# Reading mutations in a nanobody against a Vibrio DUF1488 protein

The target is a DUF1488 domain-containing protein from Vibrio. Its binding site is mostly helical and mixes hydrophobic side chains with acidic and other polar ones.

Target sequence: MNQNILFTDQKHWDDSRQCVVFFAQQSGQLIACSASLSLLSQLDHQTLSSEKQALEAFQRVQFDLEELAEQAIEDEAFSPSGEIDLG

Starting nanobody (VHH): QVQLQESGGGLVQAGESLRLSCAASGGTSRLFEMGWFRQAPGKEREFVASIYVRSGRSYAMDFVKGRFTISRDNSKNTLYLQMNSLKPEDTAVYYCAAAKYFAYGNTEGGYDYWGQGTQVTVSS

Modelled complex:
Amino acid sequence: MNQNILFTDQKHWDDSRQCVVFFAQQSGQLIACSASLSLLSQLDHQTLSSEKQALEAFQRVQFDLEELAEQAIEDEAFSPSGEIDLG
Amino acid sequence: QVQLQESGGGLVQAGESLRLSCAASGGTSRLFEMGWFRQAPGKEREFVASIYVRSGRSYAMDFVKGRFTISRDNSKNTLYLQMNSLKPEDTAVYYCAAAKYFAYGNTEGGYDYWGQGTQVTVSS
């Protein structure tokens, strides 16, 4: 059975955690992945300070974030709640 | 282990161009990021440019922006640095580096593998 990890189109800003949340799917299960404003800023090589800027940066760096999330899932680096926190 | 070997350095006159190559071998399928650093005599090694291996997105420091272009040929596992409009202050040993994970801060501490370096000398 092929256990490919796929990413959905779903994403949102979490203001309390100051991160973008996006979703992977593996074997029919959704896995929440989060990327902090700081991580987005470093991947994008830009200073980011708002929800709008974070979501725009996410679009630019989405491929790199998905690669990092895929690696974390393969390494089974889940939080206690079953999520992937990329930092 | 990933092994990196730089080539293409040499002596050139100011205003001329050079292209550096870095051949990567070993377990390169897990590399996330590759980059170029340089070290002038008596100075600390400094970050020049980097590229994300799979996406191809790249970044270069302001002091070389517009003059240096980083690129990678995935089929040959080779990283390039095209250096145009060279200046005497570009004189340094240039190092190829690679990371398995995201290299926070573009510092040498974020890179796992290093080449031995290639000398670039730019005369006036």

Residues are numbered sequentially along each chain, not by an antibody scheme. All structures and outcomes here are computed predictions rather than laboratory measurements. Each mutant is made from the current lead, the best design so far, and compared with it.

## 1. Y104W

Binder Y104, in CDR3, rests against target Q42. Suppose Y104W is introduced: what happens to binding?

It likely improves, and this mutant becomes the current lead. W104 contacts target S38, L39 and G87, while binder Y52 loses its hydrogen bond to the backbone of target L43. The larger ring may cover more hydrophobic surface.

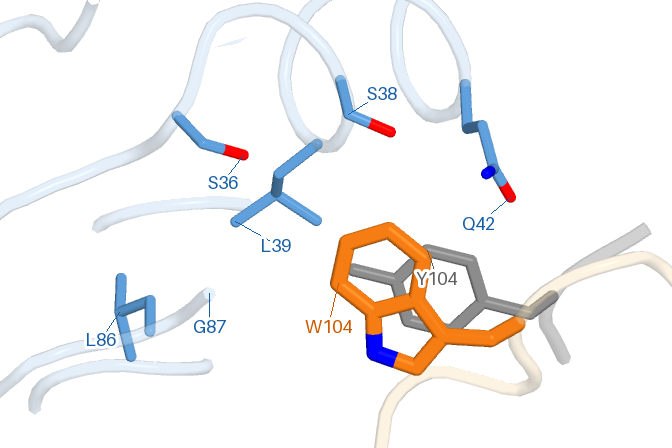
Y104W, with the old side chain gray, the new one orange, and target residues including S38, L39, Q42 and G87 blue. These views use one predicted model apiece and draw its polar contacts as dashes; only those that persist from model to model count as bonds in the text.

## 2. Y101P

Binder Y101, in CDR3, only grazes target L68 and Q71. Is Y101P predicted to improve on the current lead?

Yes, and it is carried forward with Y104W. P101 lies against target Q71, and binder Y52 regains its backbone hydrogen bond. Binder F102 trades target L39 and Q42 for L86. Proline restricts the backbone, so it may favor a better-fitting loop shape.

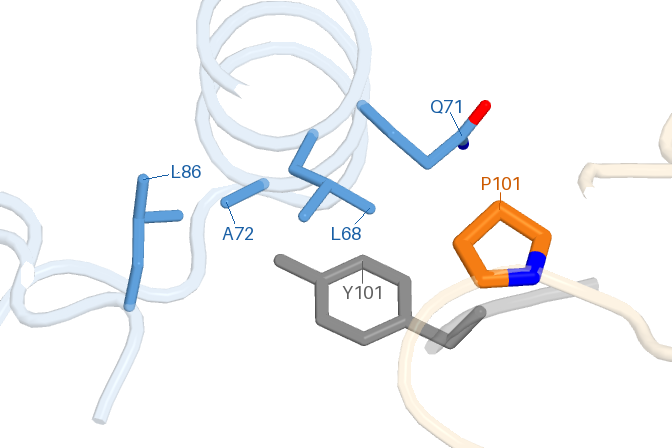
Y101P beside target L68, Q71, A72 and L86.

## 3. W104Y

Binder W104 now touches target L39, L43 and L68. Any binding benefit from reverting it with W104Y?

Neither benefit nor harm is predicted, so W104 stays. Tyrosine keeps only the L68 contact, and the contacts do not explain why this costs so little.

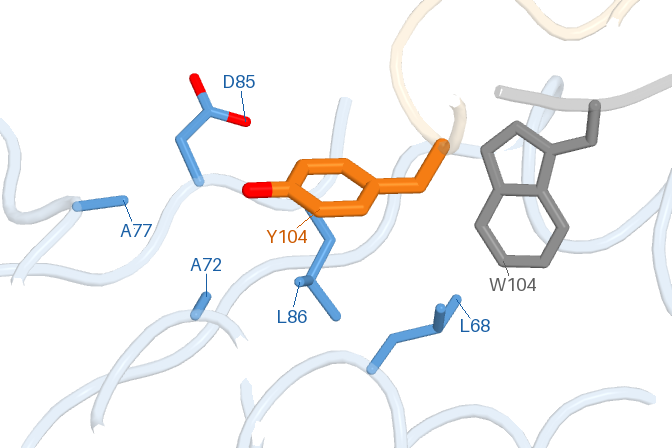
W104Y near target L68, A72 and L86, with the old binder laid onto the new pose.

## 4. Y52L

Binder Y52, in CDR2, lies against target L43 and D64 and hydrogen-bonds to H45 and the L43 backbone. Suppose it becomes leucine: how does binding respond?

It probably weakens greatly, and Y52 stays. The mutant cannot be placed on the target with confidence. Leucine lacks both the aromatic ring and the hydroxyl, which plausibly anchor this loop.

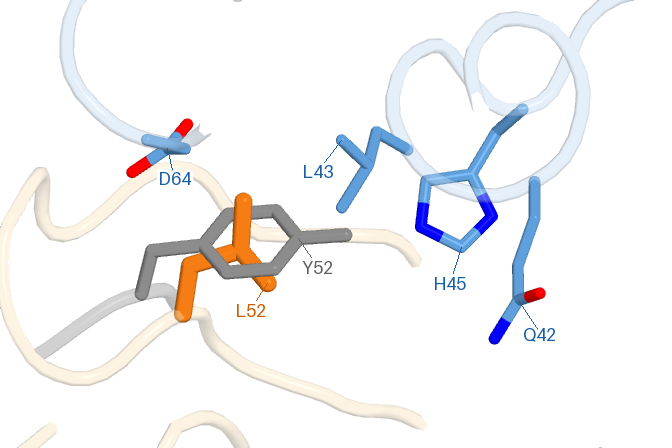
Y52L with target Q42, L43, H45 and D64.

## 5. S55L

Binder S55, in CDR2, touches target F63 and hydrogen-bonds to D64. Is S55L expected to be an improvement?

No, it is a large predicted step backward and is dropped. No reliable binding arrangement emerges. A leucine side chain cannot hydrogen-bond to the aspartate and may be too bulky here.

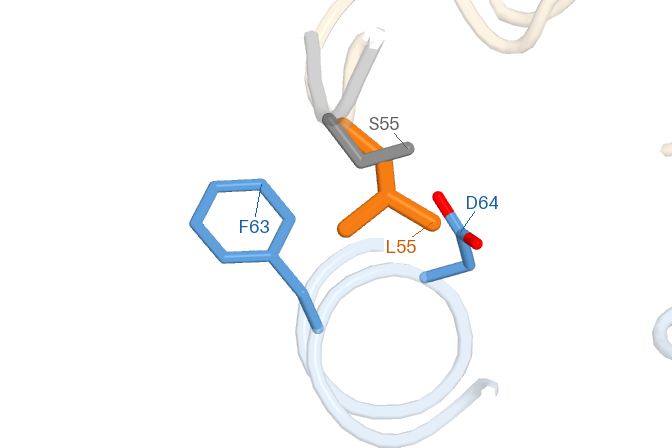
S55L near target F63 and D64, with the mutant laid onto the earlier design's pose.

## 6. G105L

Binder G105, in CDR3, has no stable target contact in the current lead. Any binding benefit from G105L?

Yes, a large predicted benefit, and G105L joins Y101P and Y104W in the current lead. Leucine makes no stable contact either, so direct packing does not explain the gain. Replacing a flexible glycine may steady the loop.

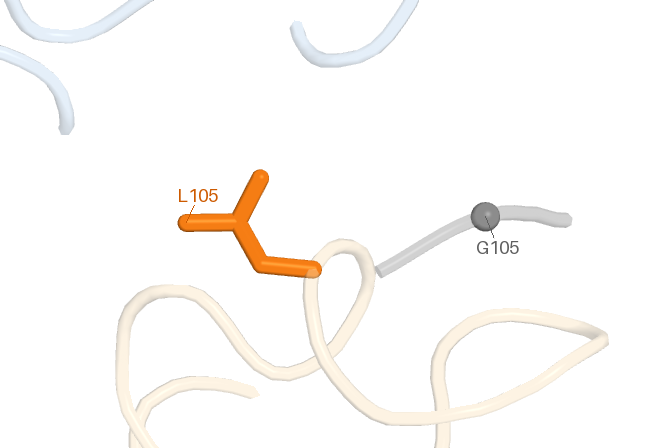
G105L, with the old binder laid onto the new pose and no target residue close enough to draw.

## 7. P101Y

Binder P101 sits against target Q71. Suppose P101Y restores the original tyrosine: what happens to binding?

It probably weakens sharply, so proline stays. Y101 hydrogen-bonds to target D75, which also forms a salt bridge with binder R30. However, binder R54 loses its salt bridge to target E70, binder R57 leaves target V61, and binder F102 swaps target A72 for L39 and Q42. The new polar contacts apparently cannot offset these shifts.

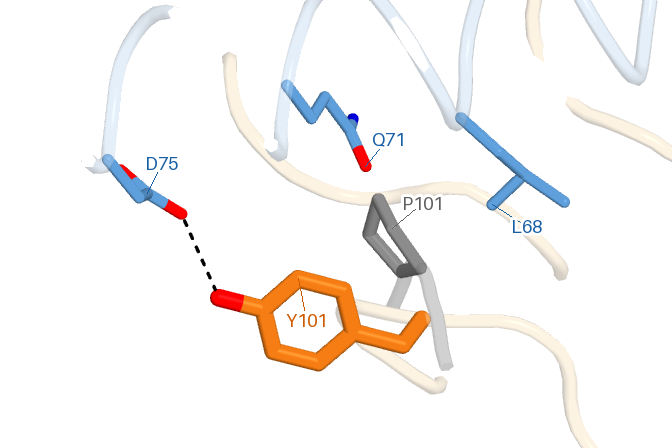
P101Y with target L68, Q71 and D75.

## 8. P101A

P101A puts a small side chain where binder P101 meets target Q71. Is this predicted to beat the current lead?

No, it falls far behind and is set aside. A101 has no lasting target contact, and binder Y52 loses its backbone hydrogen bond. Binder F102 moves from target A72 and L86 to L39 and Q42. Since a small residue also fares badly, bulk alone is unlikely to be the problem.

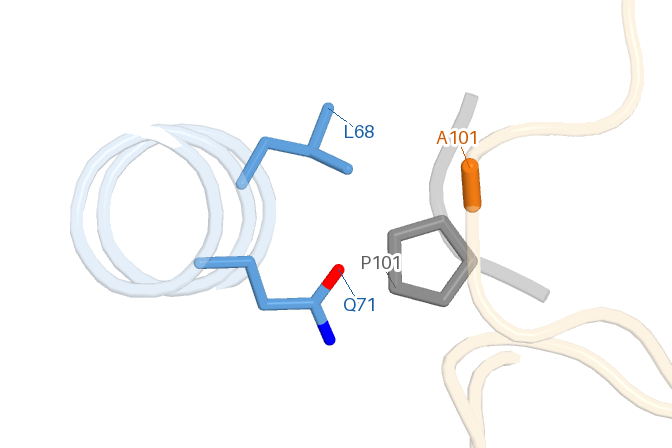
P101A beside target L68 and Q71.

## 9. P101H

Any binding benefit from P101H, which exchanges the binder proline touching target Q71 for a polar aromatic ring?

None. It is a major predicted liability, and P101 remains. Histidine finds no stable partner, and target L43 loses its contact with binder F32 and its hydrogen bond with binder Y52. Binder F102 again leaves target A72 for L39 and Q42. This shift accompanies all three replacements, suggesting that proline positions its neighbor.

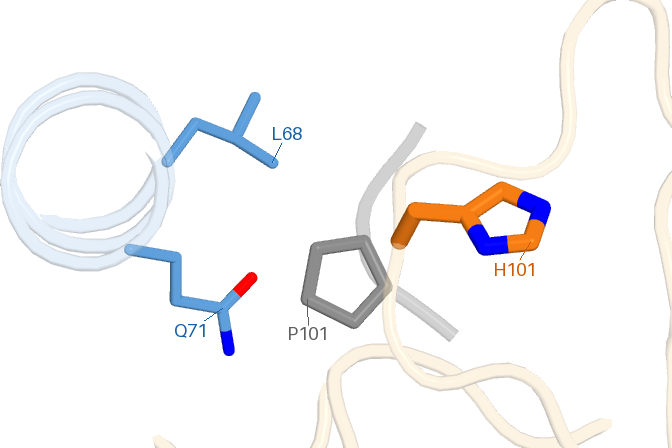
P101H beside target L68 and Q71.

## 10. F102G

Binder F102, in CDR3, nestles among target L68, Q71, A72 and L86. Suppose F102G is introduced: what becomes of binding?

It likely becomes much weaker, and F102 stays. Glycine merely brushes L68. Removing the ring probably leaves this largely hydrophobic patch uncovered and may loosen the loop.

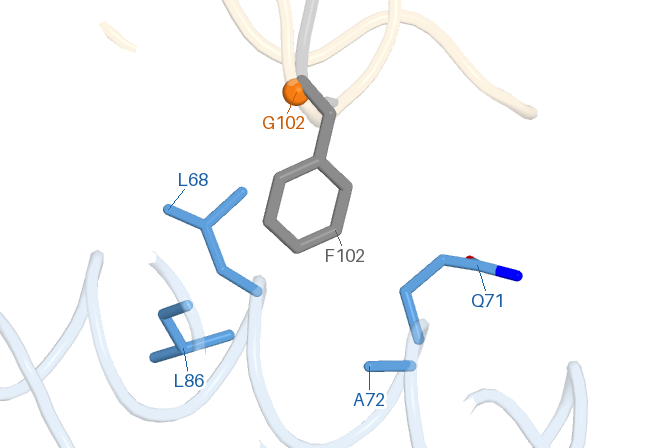
F102G with target L68, Q71, A72 and L86.

## 11. S55F

Binder S55 contacts target F63 and hydrogen-bonds to D64. Is the aromatic replacement S55F predicted to be an improvement?

No, it is a large step backward, and serine is retained. As with leucine, the modelled placement is uncertain. Any stacking with F63 seems unable to make up for losing a small hydrogen-bond donor.

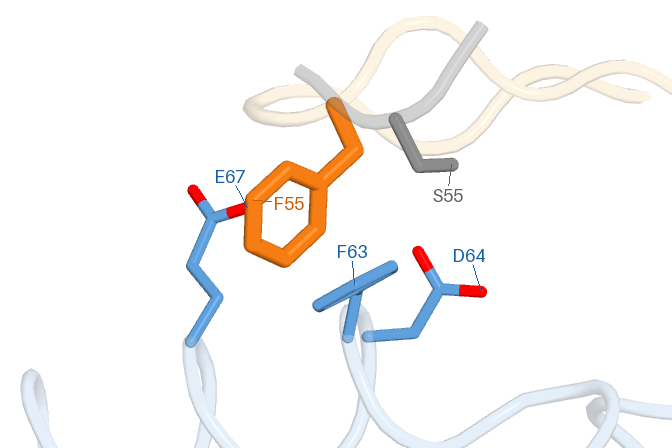
S55F near target F63, D64 and E67.

## 12. F32V

Binder F32, in CDR1, lies against target L43, D64, E67 and L68. Any binding benefit from F32V?

None. The predicted cost is severe, so F32 stays. The mutant has no dependable position on the target. Valine is hydrophobic, but probably too short to span these residues.

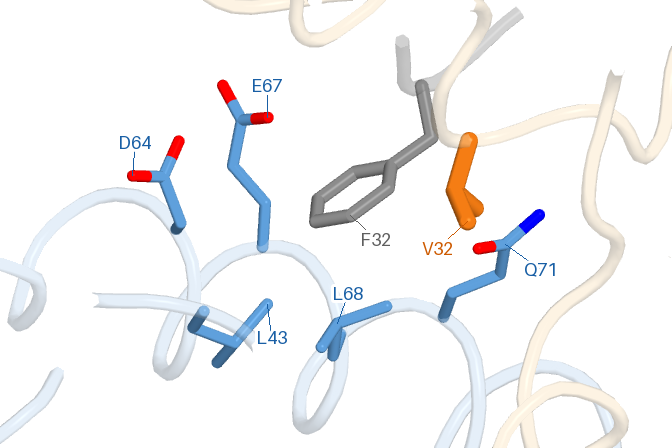
F32V among target L43, D64, E67 and L68.

## 13. Y52G

Suppose Y52G removes the binder side chain that engages target L43, H45 and D64. What happens to binding?

It probably weakens a great deal, and the mutation is dropped. G52 makes no consistent contact and binder R54 leaves target F63, although binder R30 gains a salt bridge to target D75. Together with Y52L, this suggests that tyrosine's combination of packing and hydrogen bonding matters.

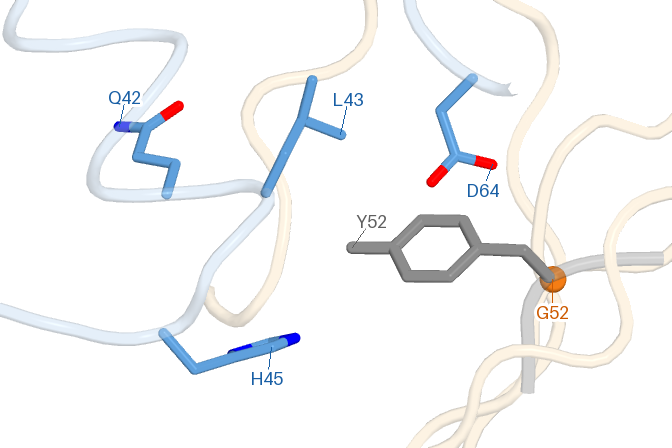
Y52G with target Q42, L43, H45 and D64.

## 14. W104Y

With L105 now in the binder, its W104 touches target L39, Q42 and L68. Is W104Y predicted to be an improvement in this setting?

No, this time it is a large step backward, and W104 stays. Tyrosine reaches only Q42, losing both leucines. The same mutation is roughly neutral alongside G105, where it still touches target L68, so tryptophan's advantage appears to depend on the surrounding loop.

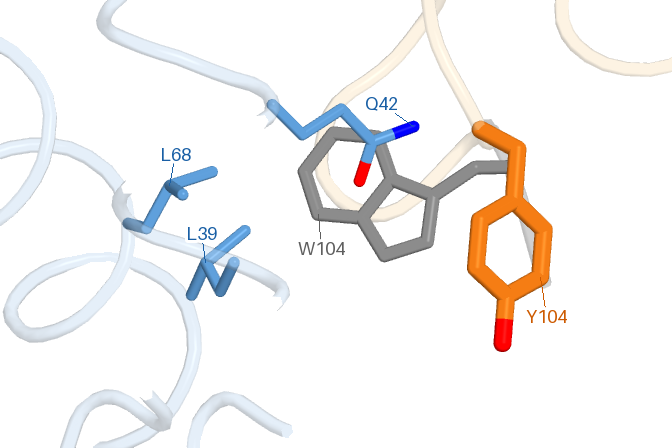
W104Y with target L39, Q42 and L68.

## 15. F102M

Binder F102 covers target L68, Q71, A72 and L86. Any binding benefit from F102M?

None. It is a predicted liability, though smaller than with glycine, and F102 is kept. Methionine touches target D75 instead. Binder W104 gains target L43, and binder L105 reaches target L68 and L86, perhaps partly making up for the missing ring.

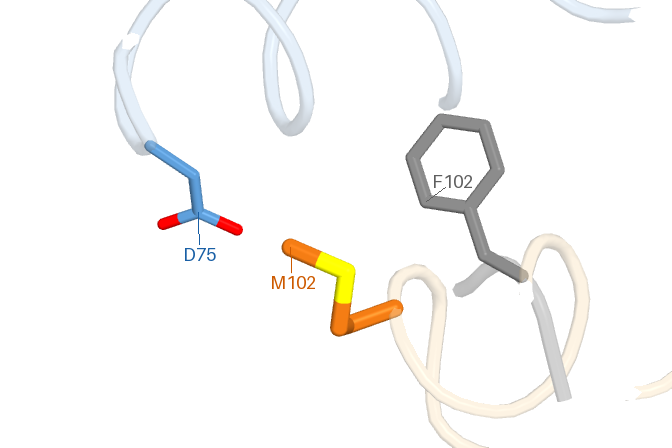
F102M near target D75, with the old binder laid onto the new pose.

## 16. F32K

Binder F32 touches target L43 and L68 as well as the acidic D64 and E67. Suppose F32K is introduced: how does binding change?

It probably weakens drastically, and F32 remains. No trustworthy complex is modelled. Lysine could in principle pair with the acids, but like valine it lacks the broad ring this position seems to need.

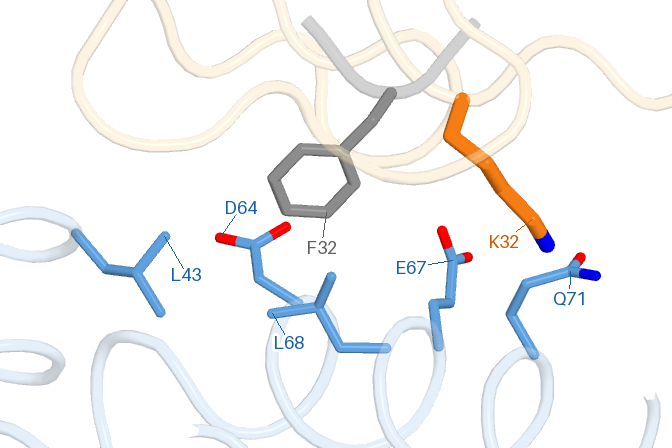
F32K among target L43, D64, E67 and L68.

## The best design

The best design carries Y101P, Y104W and G105L. It is predicted to bind far better than the starting nanobody, with a confidently modelled interface.

Final sequence: QVQLQESGGGLVQAGESLRLSCAASGGTSRLFEMGWFRQAPGKEREFVASIYVRSGRSYAMDFVKGRFTISRDNSKNTLYLQMNSLKPEDTAVYYCAAAKPFAWLNTEGGYDYWGQGTQVTVSS

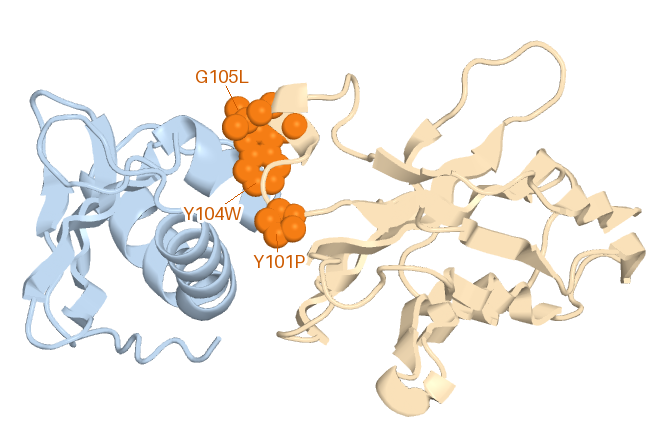
The whole final complex, with the target pale blue, the binder pale orange, and the side chains changed by Y101P, Y104W and G105L as orange spheres.

## What this target wants from a binder

The predictions favor aromatic side chains over the target's leucines: binder F32 on L43 and L68, binder F102 on L68, A72 and L86, and binder W104 on L39 and L68. They also favor proline at binder position 101 and leucine over glycine at 105, probably because these shape CDR3.

In CDR2, they favor Y52 hydrogen-bonding to target H45 and the L43 backbone, and a small, polar S55 beside target D64. Binder R54 and R57 form modelled salt bridges with target E70 and D64, respectively, and binder Y59 rests on target H45, though no mutant tests these three.

The predictions argue against shrinking the aromatic anchors, placing lysine at binder position 32, adding hydrophobic bulk at 55 or replacing P101. They also caution against assuming that a neutral mutation stays neutral once its neighbor changes.